# Side-chain substitutions in a minibinder against a LysR substrate-binding domain

A tryptophan on the target's C-terminal helix was the most distinctive residue of this site, which also took in a β-strand and several loops. The target was a LysR substrate-binding domain-containing protein from *Pseudomonas poae*, and the binder was a 93-residue miniprotein. All structures were predicted, and every binding outcome was computed from them rather than measured.

Target sequence: MLGPEALCLHNLLHYRSTSPDFMVWEEWLQVFGKTIANHVPGTVFDSYPLMLQAAVAGHGIALGWRRTAGKLIEEGALVRPCTEYVPLPHAISVYKENGGDERIEVQVLLAWLQEQLST

Starting binder sequence: GNYEVIPIASPDNSDVPIEMYYDEDEGMLYIDMALDRSRPELERRVDYLASALAEFGVEMSAEIIPLAPDLYFLTLRFRSADPSTWENLRLRR

A model of the two together, with the target as the first chain:
Amino acid sequence: MLGPEALCLHNLLHYRSTSPDFMVWEEWLQVFGKTIANHVPGTVFDSYPLMLQAAVAGHGIALGWRRTAGKLIEEGALVRPCTEYVPLPHAISVYKENGGDERIEVQVLLAWLQEQLST
Amino acid sequence: GNYEVIPIASPDNSDVPIEMYYDEDEGMLYIDMALDRSRPELERRVDYLASALAEFGVEMSAEIIPLAPDLYFLTLRFRSADPSTWENLRLRR
């Protein structure tokens, strides 16, 4: 089991997200008080699934979400190298700017999203 | 500006990779997410959405990428007859 400071000795796998809500390695390491340059080296992926597959293949350490990486850990495909984690915002919302007349297709899509993410 | 806030997931269901992005040049809305479902169930849910949106002139495509048993990464793409339909939507935590 590694402390967070030891992670920087490994190849870190980065996901280049389109959303600001995906935590990056620089932010994760800074949460635990590690002094890091403003750039953490590693391998960059434009696909979250491909980044996870690279971690399964042993090419590095990924920063993963519990619902995906956690399932892979349960099945033995991944190991969790340290116990630290960062809790994220408690809810997910869609923000609609200048909410004029509602479009039915938007309502249909949002209701569908709500259905997929309810338990 | 002013925003309408539409809740999508409660805190109990929010630790999932999900992104929503509108590509103005293509007129395309992208949604990527991981879902913990069997493949046939996921396909039914995707087909329902596609059918419901088609009634309003929305074309949808979907890619279902396996991650593990009963765990898939779903990529959805949407194009509306009116390309401005999606442009003011943002998904946030």
């Amino acid at each position: 089991m590694l402390g967070p400071e030891a992670l920087c000795l490994h190849n870190l796998l980065h996901y280049r997200s389109t959303s600001p809500d995906f935590m990056v390695w620089e932010e994760w390491l800074q949460v635990f008080g590690k002094t890091i340059a403003n750039h953490v080296p590693g391998t960059v992926f434009d696909s979250y699934p491909l980044m996870l597959q690279a971690a399964v293949a042993g090419h590095g350490i990924a920063l993963g979400w519990r619902r995906t990486a956690g399932k892979l850990i349960e099945e033995g495909a991944l190991v969790r190298p340290c116990t630290e984690y960062v809790p994220l915002p408690h809810a997910i919302s869609v923000y609609k700017e200048n909410g004029g007349d509602e479009r039915i297709e938007v309502q249909v899509l949002l209701a569908w999203l709500q259905e997929q993410l309810s338990t | 500006g002013n925003y309408e806030v539409i809740p999508i997931a409660s805190p109990d269901n929010s630790d999932v990779p999900i992104e929503m992005y509108y590509d103005e040049d293509e007129g395309m809305l992208y949604i990527d997410m991981a879902l913990d479902r069997s493949r046939p169930e996921l396909e039914r849910r995707v087909d329902y959405l596609a059918s419901a949106l088609a009634e309003f002139g929305v074309e949808m495509s979907a890619e279902i990428i396996p991650l593990a048993p009963d765990l898939y990464f779903l990529t959805l793409r949407f194009r509306s007859a009116d390309p401005s339909t999606w442009e003011n939507l943002r998904l946030r935590r």

In the starting model, the binder's first and last strands paired with the target's backbone from I92 to N98. Its helix and sheet covered target L109, W112 and L113. Each trial introduced substitutions together into the working design, the best sequence found up to that point.

## 1. Binder positions 4, 18 and 34

The first trial combined E4→D, I18→R and A34→G. Binder E4 had shared a backbone hydrogen bond with target K96, I18 had rested on target I92, and A34 had grazed target T68.

Computationally, this binder compared very unfavorably with the working design, and it could not be placed reliably on the target. Putting a charge against the hydrophobic I92 was a plausible cause, although glycine may also have weakened a binder strand.

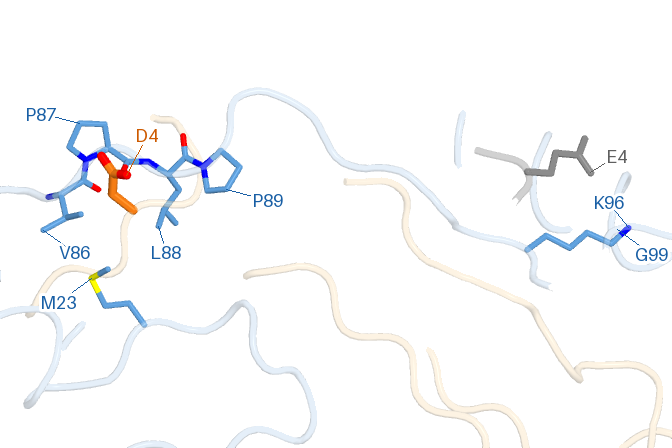
Binder E4→D overlaid on the earlier pose near target K96 and G99, with the old side chain gray, the new one orange and target residues blue. Only one of the repeated predictions is pictured each time, with dashes for its possible hydrogen bonds; the text counts only contacts that most of the models share.

## 2. Binder positions 12, 16 and 45

The substitutions were D12→L, V16→D and R45→H. Binder D12 had no consistent partner, V16 had lain against target R67, and R45 had hydrogen-bonded to target Q116 and, through its backbone, to W112.

The predicted verdict was much worse binding, with no dependable model of the complex. Aspartate might have been expected to suit target R67, so the earlier contacts offered no clear explanation.

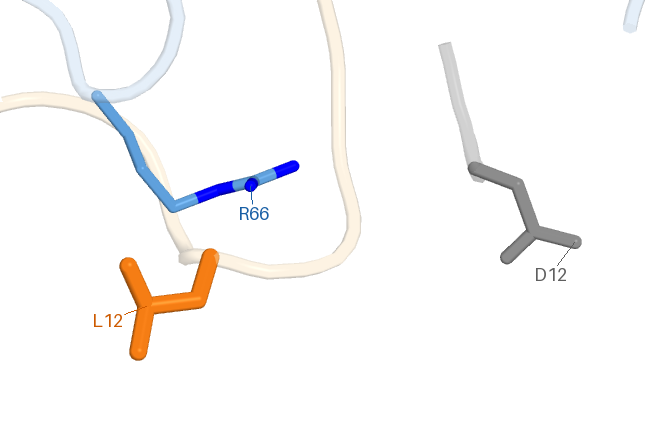
Binder D12→L overlaid on the earlier pose, with target R66.

## 3. Binder positions 18, 37 and 73

This trial introduced I18→F, R37→M and F73→Y. Binder I18 had contacted target I92, R37 had hydrogen-bonded to the backbone of target Q116, and F73 had rested against target Y48 and P49.

In short, the prediction was little change in binding. F18 reached target L113 and L117 as well as I92, Y73 kept the same partners, and M37 only brushed Q116. Binder L91 lost contact with target I92 and V94, so gains and losses may have cancelled.

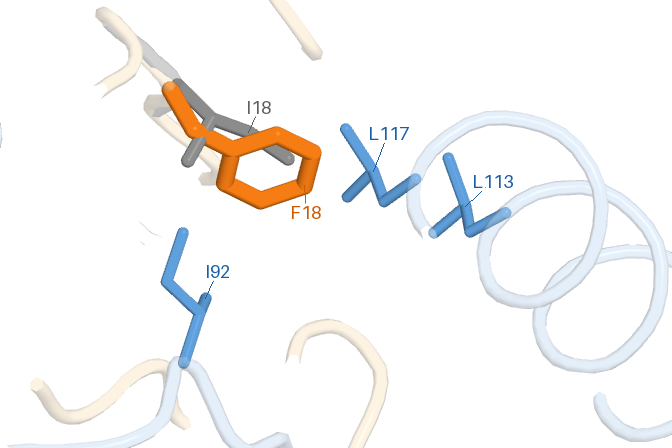
Binder I18→F among target I92, L113 and L117.

## 4. Binder positions 45, 52 and 58

R45→E was combined with A52→V and V58→R. Binder R45 had bonded to target W112 and Q116, A52 had just reached target V108, and V58 had touched target E105.

The variant was predicted to engage the target about as strongly as the working design did. E45 preserved the hydrogen bonds despite its reversed charge, suggesting that a positive charge was unnecessary there. V52 settled against V108. R58 formed a salt bridge with E105 but approached target R103, whose like charge may have offset the benefit.

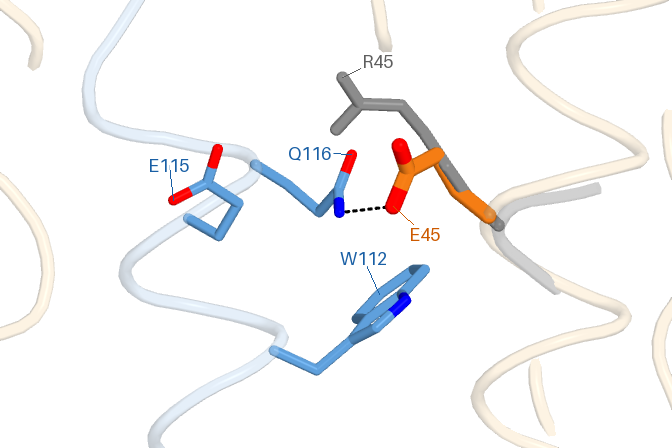
Binder R45→E beside target W112, E115 and Q116.

## 5. Binder positions 13, 19 and 93

The substitutions were N13→Y, E19→F and R93→N. Binder N13 had skimmed target R67 and the C-terminal residues. E19 had hydrogen-bonded to target Y15, T18 and S19, while R93 had contacted target D21, W65 and I92.

Together they were predicted to reduce affinity sharply, and no trustworthy pose emerged. Phenylalanine could not replace the side-chain hydrogen bonds of E19, a likely cost, though the other substitutions may have contributed.

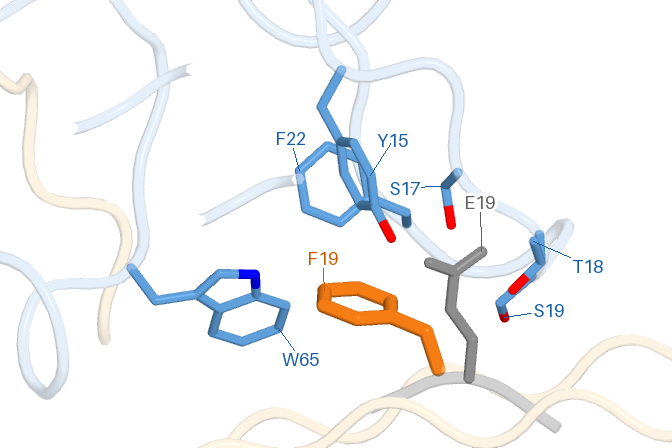
Binder E19→F with target Y15, S17, T18, S19 and F22.

## 6. Binder positions 5, 73 and 93

This trial made V5→E, F73→M and R93→H. Binder V5 had leaned on target Y95, F73 on target Y48 and P49, and R93 on target D21, W65 and I92.

In the calculations, this binder fared far worse than the working design. The new side chains largely kept their neighbors, and E5 added a hydrogen bond to target S93. However, binder N2 and E4 lost their backbone bonds to target N98 and K96, and H93 lacked the backbone bond to D21. Fraying of the first strand, perhaps prompted by E5, was a possible explanation.

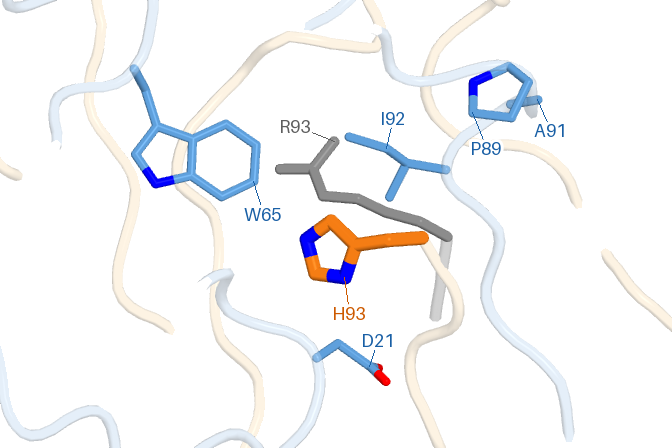
Binder R93→H near target D21, W65 and I92.

## 7. Binder positions 6, 12 and 76

I6→A, D12→N and L76→I were introduced together. Binder I6 had paired with the backbone of target V94 and touched L110, D12 had no regular contact, and L76 had met target W112.

Modelled binding worsened greatly, and the binder's position became uncertain. Alanine could still form the backbone bond but was probably too short to reach L110, while isoleucine's different branching may have fitted W112 poorly.

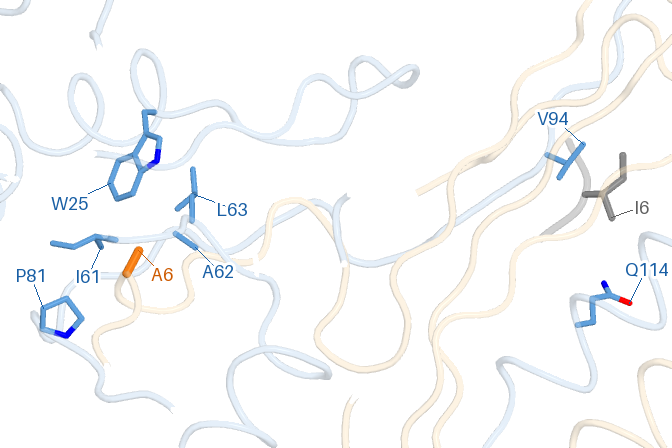
Binder I6→A overlaid on the earlier pose, with target residues including V94 and Q114.

## 8. Binder positions 19, 52 and 74

The trial combined E19→D, A52→V and L74→F. Binder E19 had bonded to target Y15, T18 and S19, whereas A52 and L74 had only grazed target V108 and W112, respectively.

The expected result was weaker binding. V52 and F74 both made fuller contact with those partners, but D19 retained its hydrogen bond only to Y15. Since A52→V had been tolerated in trial 4, the shorter reach of aspartate was the likelier cause, although F74 could not be excluded.

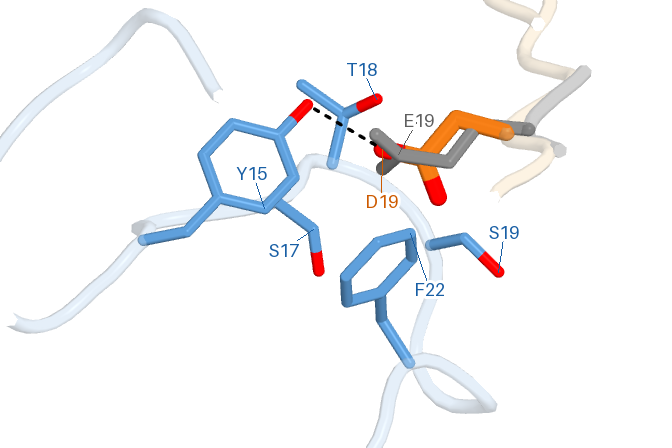
Binder E19→D beside target Y15, T18, S19 and F22.

## 9. Binder positions 12, 21 and 71

The substitutions were D12→Y, Y21→G and L71→Y. Binder D12 had no settled partner, Y21 had lain on target T18, and L71 had sat against target T68 and K71.

This variant was predicted to engage the target far less strongly than the working design, and its pose was unreliable. Glycine removed the side chain facing T18 and may have loosened its strand, while tyrosine may have been too bulky at position 71.

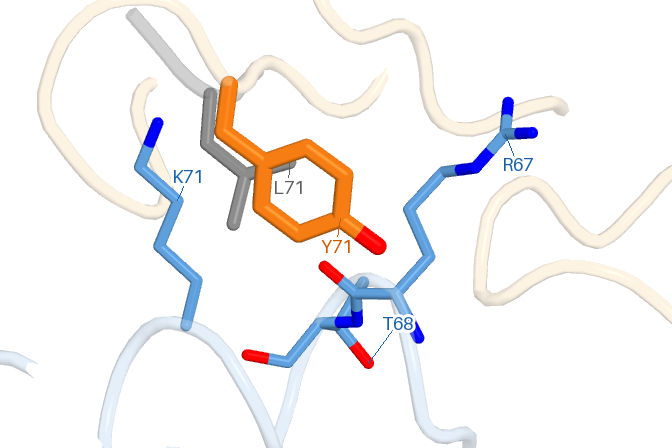
Binder L71→Y overlaid on the earlier pose, with target R67, T68 and K71.

## 10. Binder positions 31, 45 and 91

I31→K was paired with R45→K and L91→T. Binder I31 had contacted target L109 and L113, R45 had bonded to target W112 and Q116, and L91 had covered target I92 and V94.

The set was predicted to lower affinity severely, leaving no credible arrangement of the complex. Lysine at 31 and threonine at 91 both brought polar groups onto hydrophobic target surfaces, where shedding water would probably have been costly.

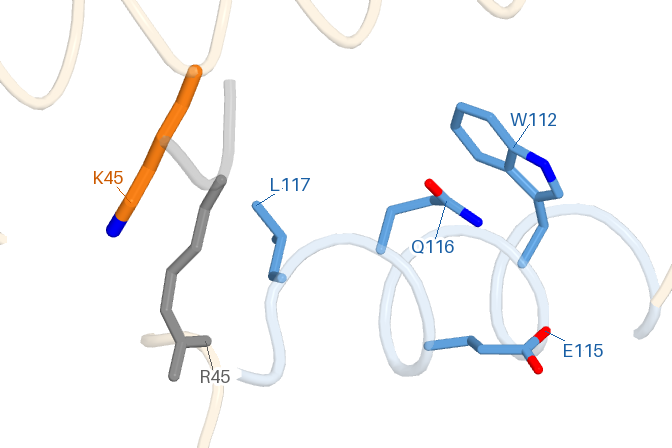
Binder R45→K with target W112, E115, Q116 and L117.

## 11. Binder positions 12, 45 and 56

This trial introduced D12→A, R45→K and F56→Y. Binder D12 had no stable contact, R45 had bonded to target W112 and Q116, and F56 had rested on target I104 and E105.

Computationally, the variant bound comparably to the working design. K45 exchanged the Q116 bond for a salt bridge with target E115, Y56 kept the same neighbors, and A12 lightly touched target R67. The tolerance of K45 here pointed to I31→K or L91→T as the source of the loss in trial 10.

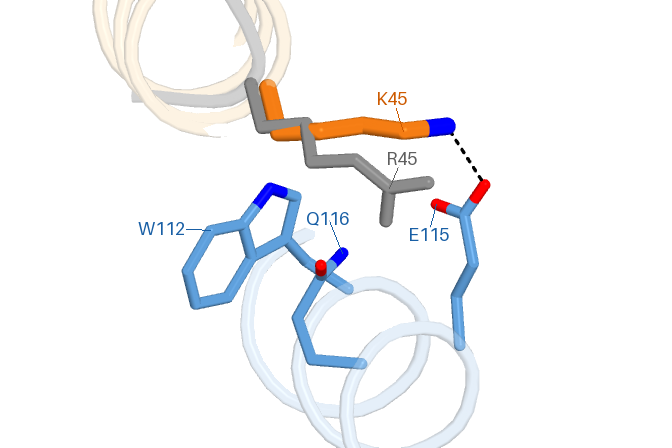
Binder R45→K beside target W112, E115 and Q116.

## 12. Binder positions 3, 8 and 73

The substitutions were Y3→W, I8→V and F73→W. Binder Y3 had lain across target Y95 and E97, and F73 against target Y48 and P49. I8 had paired with the backbone of target I92 and also touched S93, V94, L113 and L117.

The predicted verdict was improved binding, and this variant became the working design. W3 additionally reached target K96, while W73 retained its partners. V8 kept the backbone bond, gave up S93 and V94, and gained target Q114. The broader aromatic rings may have covered the target better, but no substitution could be credited individually.

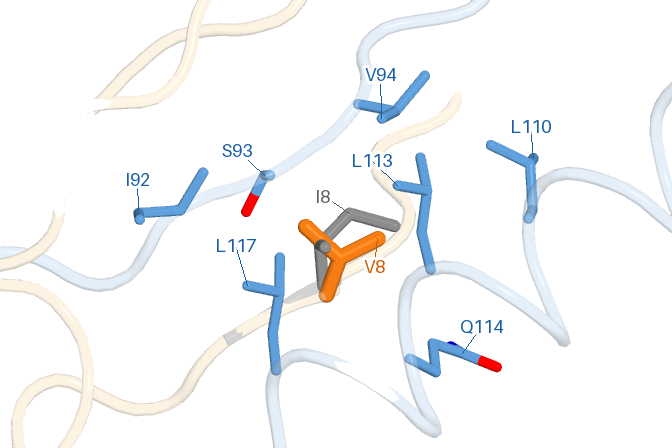
Binder I8→V with target I92, V94, L113, Q114 and L117.

## 13. Binder positions 17, 67 and 71

The trial made P17→G, L67→R and L71→I. Binder P17 had nestled among target F22, Y48, W65 and T68. L67 had touched target P49 and T68, and L71 had touched target T68 and K71.

The calculations pointed to much weaker binding and gave no secure pose. All three positions bordered T68, so this patch was probably disturbed from several sides. Glycine in particular removed both a rigid ring and its contact with the target's aromatic residues.

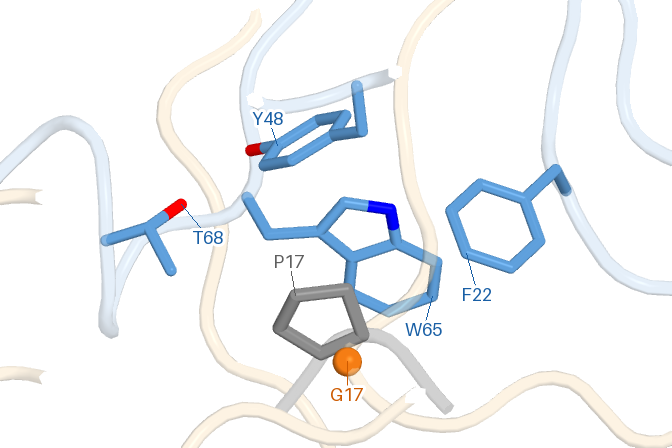
Binder P17→G overlaid on the earlier pose, with target F22, Y48, W65 and T68.

## 14. Binder positions 9, 90 and 93

A9→G, R90→I and R93→H were combined. Binder A9 had paired with the backbone of target I92 and touched L117, and R90 had paired with that of target Y95. R93 had contacted target D21, W65 and I92.

The variant was predicted to engage the target more strongly than the working design, which it replaced. G9 and I90 retained the backbone pairing, H93 added a side-chain hydrogen bond to D21, and binder V8 gained contact with target V94. Isoleucine's preference for strands may have helped. R93→H had also appeared in the much weaker variant of trial 6, so any benefit from it apparently depended on context.

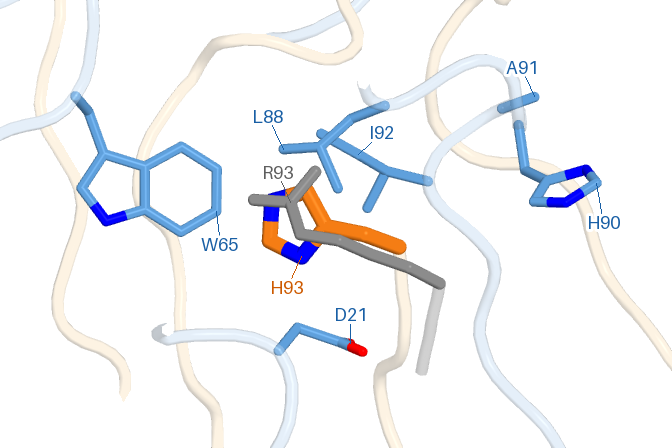
Binder R93→H with target D21, W65, H90 and I92.

## 15. Binder positions 17, 53 and 88

The substitutions were P17→G, L53→A and N88→S. Binder P17 had contacted target F22, W65 and T68, L53 had met target E105 and V108, and N88 had paired with the backbone of target E97.

A large drop in affinity was predicted, and the binder had no well-defined placement. This repeat of the loss seen with P17→G strengthened the case for proline, although that substitution was never tested alone.

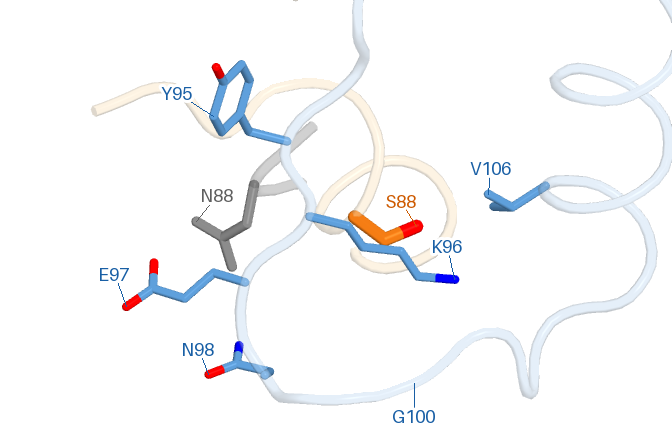
Binder N88→S overlaid on the earlier pose, near target K96, E97 and N98.

## 16. Binder positions 21, 53 and 92

This trial introduced Y21→T, L53→R and R92→L. Binder Y21 had touched target T18, and L53 had touched target E105 and V108. R92 had paired with target S93, contacted P20 and Y95, and formed a salt bridge with D21.

Computed binding was on a par with the working design. T21 gained a hydrogen bond to T18, R53 made no lasting contact, and L92 lost the salt bridge but kept its neighbors. Either the lost interactions mattered little or gains elsewhere compensated.

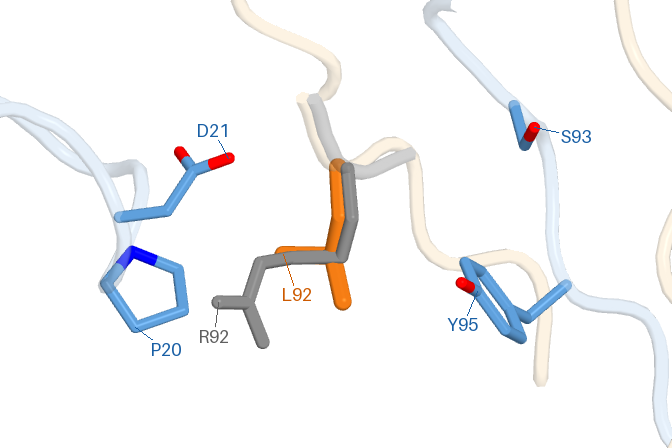
Binder R92→L with target P20, D21, S93 and Y95.

## 17. Binder positions 9, 12 and 92

G9→F was combined with D12→S and R92→L. Binder G9 had paired with target I92, D12 had no persistent partner, and R92 had contacted target P20, D21, S93 and Y95.

Predicted binding deteriorated markedly, and no convincing complex was obtained. R92→L had just been tolerated, so suspicion fell mainly on phenylalanine crowding a position that had accommodated alanine and glycine. A role for S12 remained possible, since most variants altered there had also fared poorly.

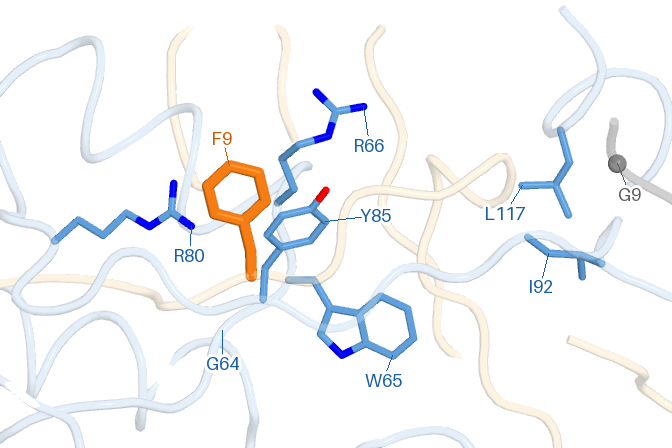
Binder G9→F overlaid on the earlier pose, with target W65, R66, I92 and L117.

## 18. Binder positions 31, 84 and 91

The substitutions were I31→V, S84→T and L91→D. Binder I31 had rested on target L109 and L113, S84 had hydrogen-bonded to target R103, and L91 had covered target I92 and V94.

The likely outcome, as modelled, was far weaker binding, with the pose unresolved. Aspartate against a hydrophobic strand was the least conservative change and echoed L91→T. Both variants also altered I31, however, so the two positions could not be separated.

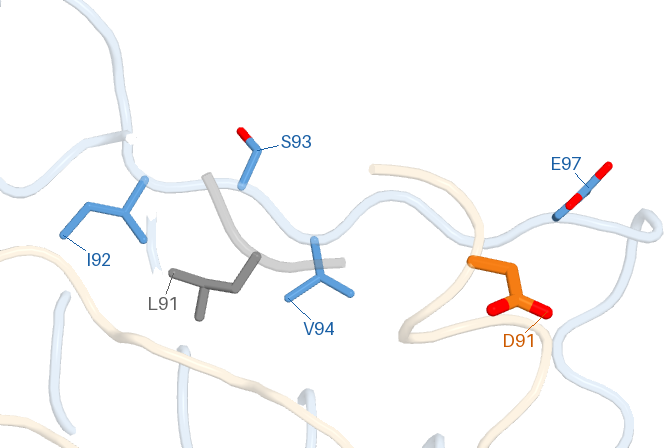
Binder L91→D overlaid on the earlier pose, with target I92, S93 and V94.

## 19. Binder positions 15, 56 and 58

The trial made D15→N, F56→I and V58→P. Binder D15 had formed salt bridges with target R66 and R67, F56 had touched target I104, and V58 had touched target E105.

The variant was predicted to engage the target about as strongly as the working design. N15 stayed against both arginines and hydrogen-bonded to R67, I56 contacted I104 and E105, and P58 remained on E105. A neutral polar group therefore seemed adequate at position 15.

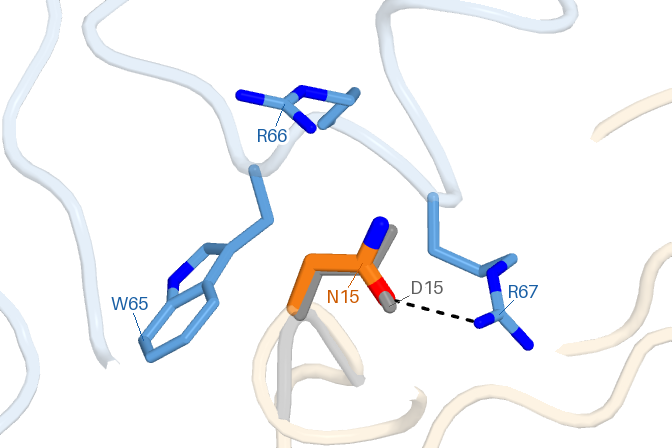
Binder D15→N beside target W65, R66 and R67.

## The resulting design and the preferences of the site

The best design came from trial 14 and carried Y3→W, I8→V, A9→G, F73→W, R90→I and R93→H. It was predicted to bind better than the starting sequence, with a confidently modelled interface.

Final binder sequence: GNWEVIPVGSPDNSDVPIEMYYDEDEGMLYIDMALDRSRPELERRVDYLASALAEFGVEMSAEIIPLAPDLYWLTLRFRSADPSTWENLILRH

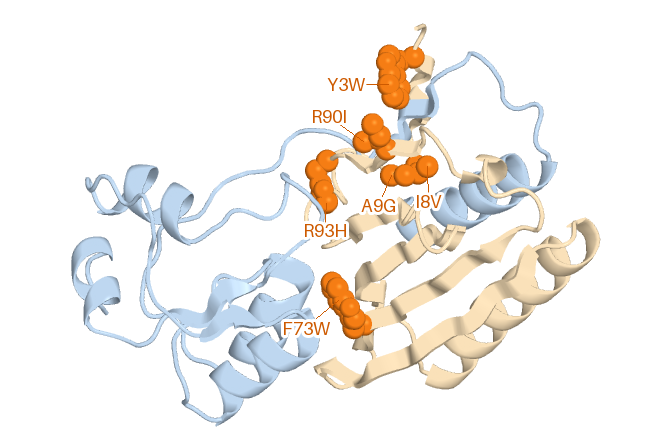
The whole final complex, with the target pale blue, the binder pale orange and side chains that differ from the start as orange spheres.

Because substitutions came in groups, preferences at single positions remained inferences. The predictions favored intact backbone pairing of the binder's first and last strands with target I92 to N98. They also favored hydrophobic binder side chains at 6, 8, 18, 31, 76 and 91, facing target I92, V94 and the helix bearing W112. Tryptophans at binder positions 3 and 73, a small residue at 9 and proline at 17 suited the modelled site.

Among polar contacts, the predictions favored binder E19 for its reach to target Y15, T18 and S19, and accepted H93 beside target D21. Binder positions 15, 45, 56 and 58 tolerated varied chemistry, and new salt bridges there brought no evident gain. The changes the predictions suggested avoiding were polar or charged groups at binder positions 18, 31 and 91, bulk at 9, glycine at 17, a shorter or nonpolar side chain at 19, and anything that loosened the paired strands.